# Fitting a nanobody to an HPt domain

How can a binder cover exposed hydrocarbon while accommodating the charges beside it? This site on an HPt domain-containing protein from Desulfovibrionaceae poses that problem, with helices that mix leucine, isoleucine and valine among acidic and basic side chains. Nothing here is measured in a laboratory: structures and outcomes alike are computed.

Target sequence: MDAASIAGALGKIGYDVDLYLDLCRICLQEIPVLRERLAGCPAQGSEEVFRLAHSCKNTCGAIGADICAALCARVETAARAGDAGETGALVGELVPELVRVEATVRRVLEDPVAYGLVPPE

Starting nanobody: EVQLVESGGGLVQAGGSLRLFCAASGFIFSNTMAAWLRQAPGKRREWVALITARGRTFYADSVKDRFTISRDNAKNTVSLQMNSLKPEDTAIYFCARLIGPGDWLWGQGTQVTVSS

Each step alters the baseline, the best design so far. Target residues are labelled as such, and all others belong to the nanobody.

## Across the three CDR loops

Q: What does L98M do in CDR3?

A: It is predicted to impair binding and is dropped. L98 rests against target N58 and A62, whereas the variant, with its more flexible methionine, cannot be placed reliably.

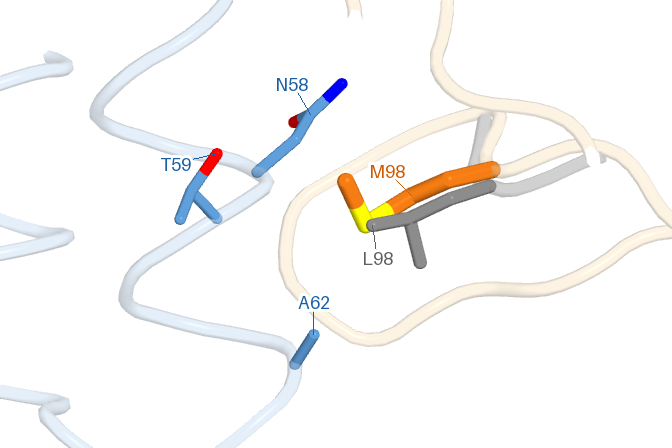
L98M is overlaid on the earlier pose, with the old side chain gray, the new one orange and target N58, T59 and A62 blue. The close-ups each come from a single predicted structure, whose polar contacts are dashed; the text follows the consensus of the predictions, so the two can differ.

Q: How does L50I/A53N fare in CDR2?

A: It scores far below the baseline. L50 lies against target I26, and A53 grazes target S55. The variant's position is uncertain, and either substitution could be responsible.

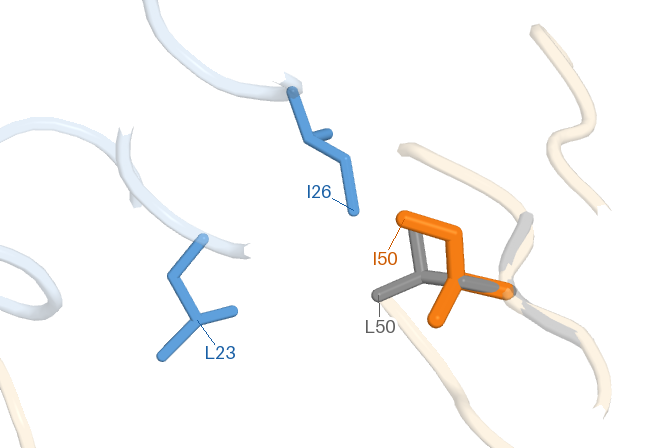
L50I is overlaid on the earlier pose beside target L23 and I26.

Q: What about A53P/F58Y, also in CDR2?

A: The pair is predicted to bind much worse. F58 leans on target I26, while A53 hardly reaches target S55. Proline might distort the loop, but no dependable structure emerges to show this.

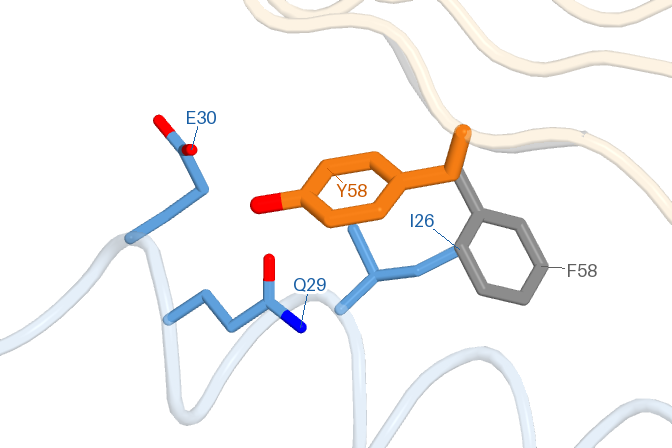
F58Y is overlaid on the earlier pose near target I26, Q29 and E30.

Q: What follows from M33L/G100A, spanning CDR1 and CDR3?

A: The complex is predicted to be strongly destabilized. M33 only brushes target I26 and T59, as G100 does target N58. These faint contacts explain little, and the variant's own are uncertain.

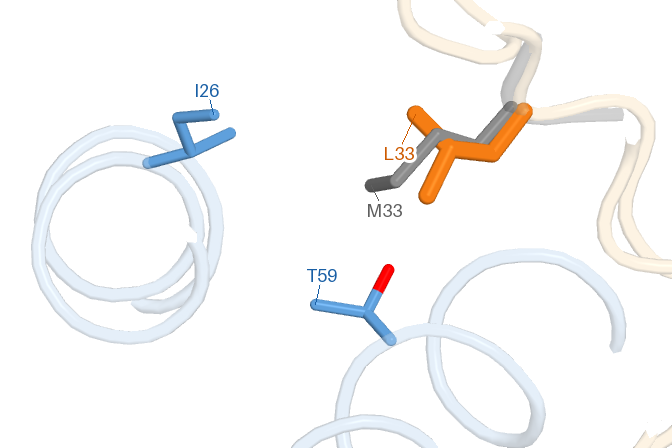
M33L is overlaid on the earlier pose beside target I26 and T59.

Q: How does CDR3 respond to D103L?

A: Predicted binding diminishes sharply. D103 just reaches target K12, so removing its negative charge may forfeit an attraction. The variant has no reliable placement to confirm this.

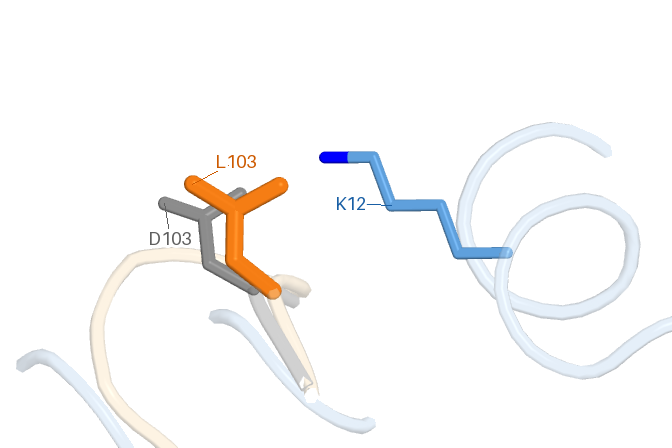
D103L is overlaid on the earlier pose next to target K12.

Q: What does L98Q do in the same loop?

A: It scores below the starting design, which remains the baseline. A polar amide may suit the spot against target N58 and A62 less than leucine does, though glutamine's contacts are unresolved.

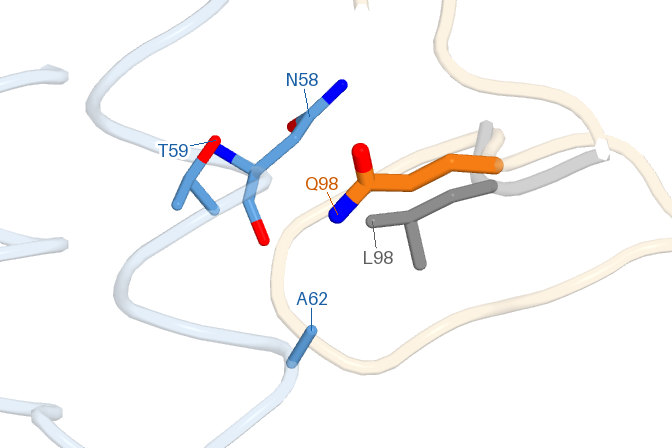
L98Q is overlaid on the earlier pose near target N58, T59 and A62.

Q: What happens with P101F in CDR3?

A: It is predicted to improve binding and joins the baseline. Phenylalanine keeps proline's contact with target K57, reaches target A69, A70 and A73, and adds a backbone hydrogen bond to target K12. CDR1 changes too: N31 and M33 gain backbone hydrogen bonds to target H54 and N58, respectively, while F29 leaves target F50 and H54. The benefit may therefore extend beyond the ring itself.

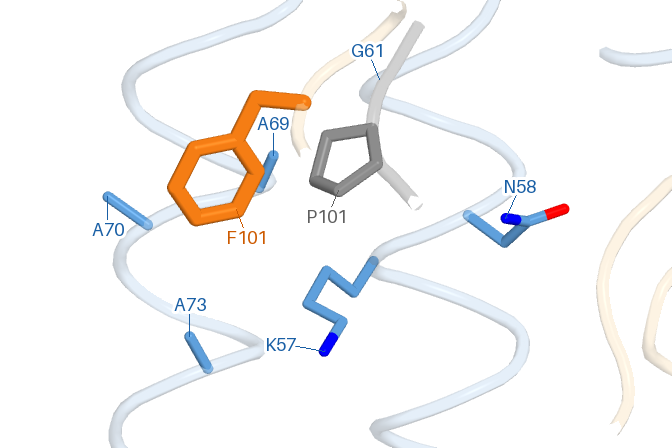
P101F is shown with target K57, A69, A70 and A73.

## The CDR2 face

Q: What is the effect of R54I?

A: It is predicted to boost binding greatly and is kept alongside P101F. Arginine forms a salt bridge with target E30 but sits near the positive target R37. Isoleucine instead nestles against target L34, R51 and S55. Packing and relief from repulsion plausibly outweigh the lost bridge. Framework R44 also gains contact with target D18.

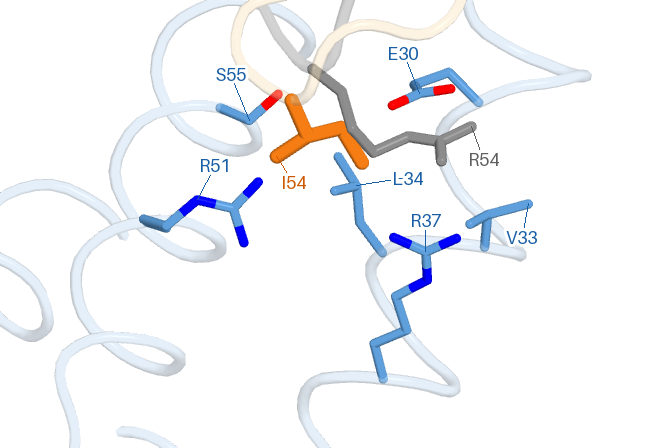
R54I is shown among target E30, L34, R37, R51 and S55.

Q: How does F58S compare?

A: It scores far below the new baseline. Phenylalanine spans target I26 and Q29, while serine retains only the first. The missing ring surface probably costs more than a new hydrogen bond from T52 to target E30 repays.

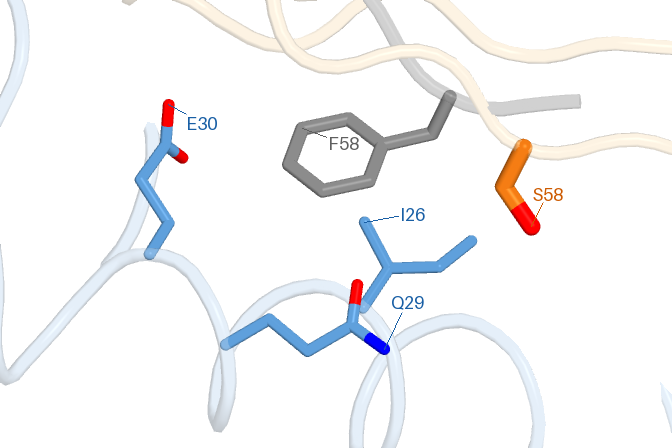
F58S appears beside target I26, Q29 and E30.

Q: And F58E?

A: This variant is predicted to bind much worse. Glutamate likewise keeps target I26 and loses target Q29, and its charge may be unwelcome near target E30. N31 also loses its backbone hydrogen bond to target H54.

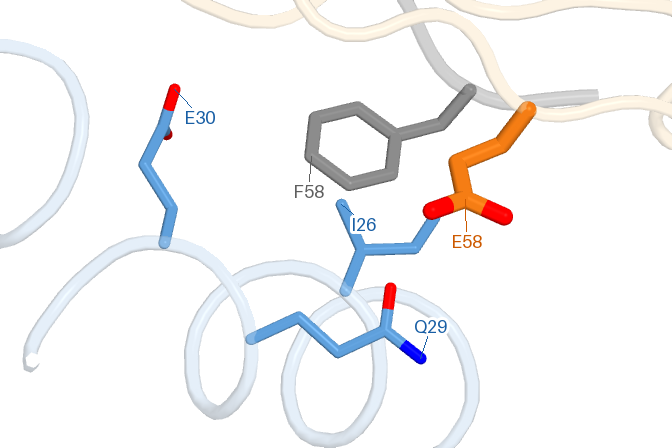
F58E appears beside target I26, Q29 and E30.

Q: What does L50Y bring?

A: It is predicted to destabilize the complex severely and is discarded. Tyrosine adds target L19 to leucine's contact with target I26, but hydrogen bonds from N31, M33 and W47 to target H54, N58 and L19, respectively, disappear. The bulkier ring may shift the nanobody's seating.

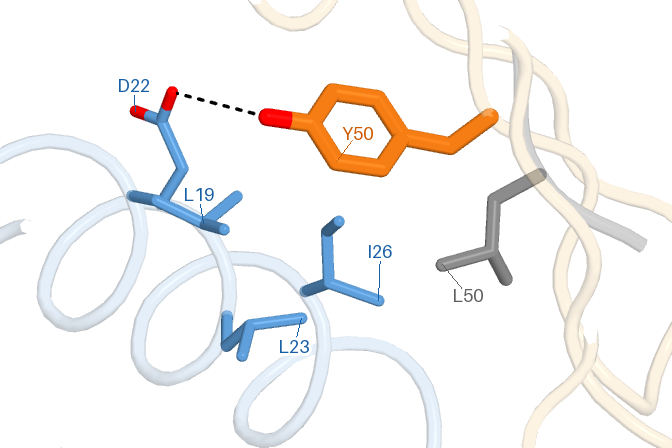
L50Y is shown with target L19, D22, L23 and I26.

## The CDR3 loop

Q: What happens when L98M/F101P introduces methionine and restores proline?

A: The pair scores above the baseline and replaces it. M98 touches target N58 and A62 just as leucine does. P101 keeps target K57 but gives up target A69 and the backbone hydrogen bond to target K12, while W104 leaves target I13. These contacts do not explain the gain, and neither substitution can claim it alone. Since L98M scores below the starting design when I54 is absent, context seems to matter.

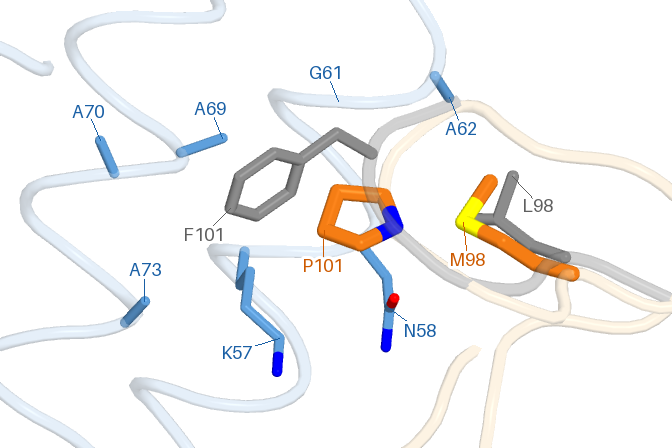
L98M/F101P is shown with target K57, N58, A62 and A69.

## CDR2 and the neighboring loops

Q: What does T52S do in CDR2?

A: It is predicted to diminish binding and is left out. Threonine presses against target E30, whereas serine hydrogen-bonds to it, and I54 trades target S55 for target L34. Threonine's methyl group may help the local fit.

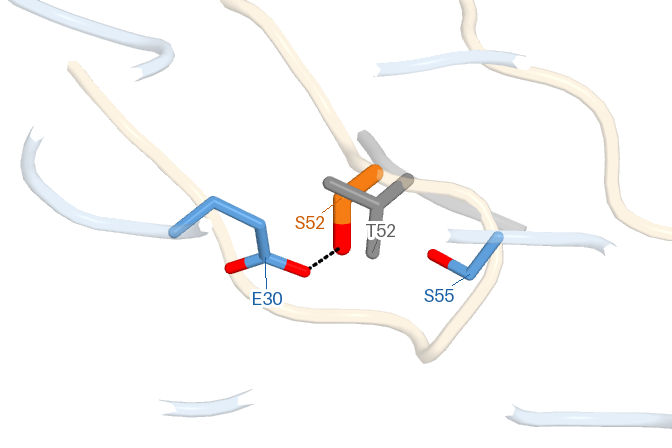
T52S appears with target E30 and S55.

Q: How does S30N/I54A fare across CDR1 and CDR2?

A: Predicted binding is heavily impaired. S30 skims target H54, and N30 finds no lasting partner. I54 fits against target R51, L52 and S55, while alanine merely brushes target E30 and S55. Lost packing is a plausible cause, though the substitutions are not tested separately.

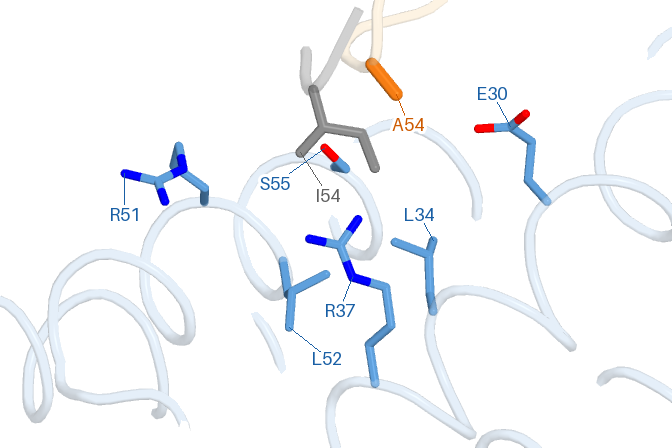
I54A is shown with target E30, R51, L52 and S55.

Q: What comes of F58H in CDR2?

A: It scores about level with the baseline, which stays. Histidine preserves phenylalanine's contacts with target I26, Q29 and E30 and hydrogen-bonds to the last. A flat ring seems to matter more than the added bond.

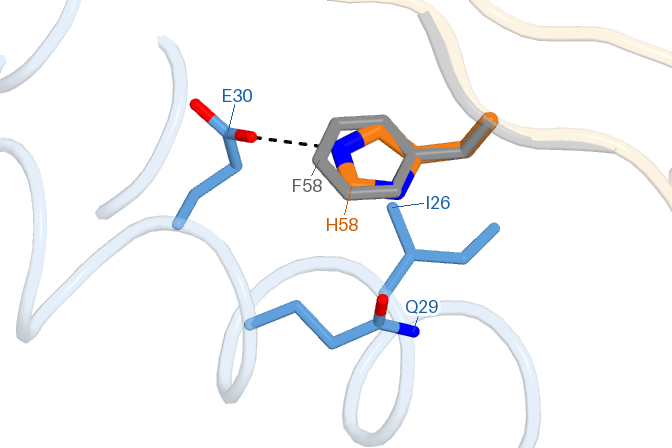
F58H appears beside target I26, Q29 and E30.

Q: What about F58Y/G102Q, in CDR2 and CDR3?

A: Predicted binding is essentially unchanged, and the baseline stands. Tyrosine keeps the ring's contacts and hydrogen-bonds to target E30. Q102 settles against target G61, which glycine only grazes, while P101 loses target K57. The effects may be small or may cancel.

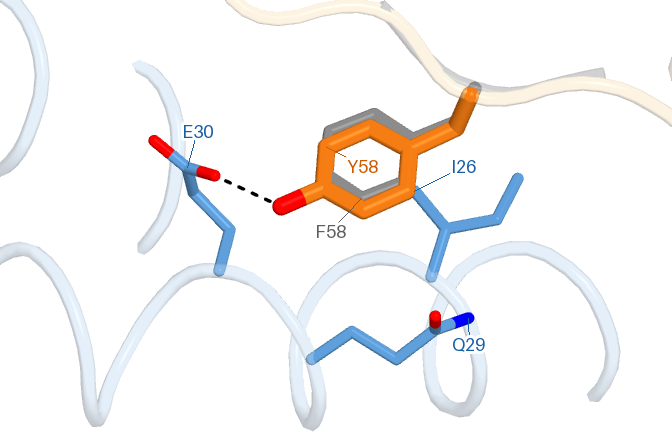
F58Y appears beside target I26, Q29 and E30.

## The whole interface

The best design carries R54I/L98M and is predicted to bind far better than the start, with a confidently modelled interface.

Final sequence: EVQLVESGGGLVQAGGSLRLFCAASGFIFSNTMAAWLRQAPGKRREWVALITAIGRTFYADSVKDRFTISRDNAKNTVSLQMNSLKPEDTAIYFCARMIGPGDWLWGQGTQVTVSS

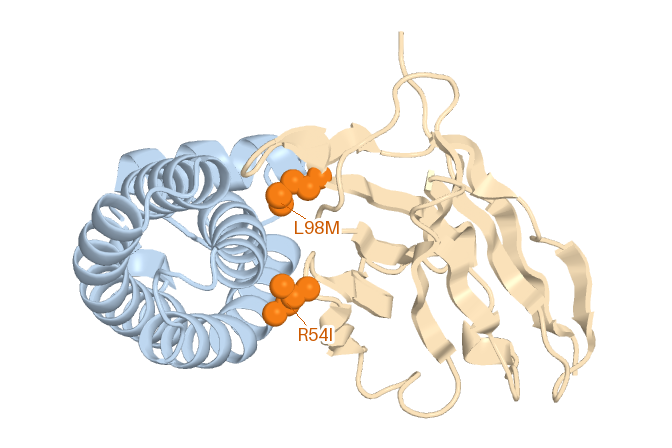
The final complex shows the target in pale blue, the nanobody in pale orange and the R54I/L98M side chains as orange spheres.

The predictions favor a CDR2 built on close packing: uncharged, hydrophobic I54 against target R51, L52 and S55, leucine at 50 against target I26, and threonine at 52 against target E30. Position 58 needs a flat ring over target I26, Q29 and E30, with phenylalanine and histidine serving about equally.

In CDR3, they favor M98 with P101 when I54 is present, covering target K57, N58 and A62, while acidic D103 pairs with target K12. CDR1 contributes N31's backbone hydrogen bond to target H54 and M33's contact with target T59. The framework also takes part, though it goes unvaried: W47 covers target L19, D22, L23 and I26, and R44 forms salt bridges with target D18 and D22.

The predictions argue against arginine at 54 near target R37, serine or glutamate at 58, a bulky ring at 50, trimming T52 to serine, and exchanging the charge at 103 for leucine. An extra hydrogen bond to target E30 is not, by itself, a reason to expect better binding.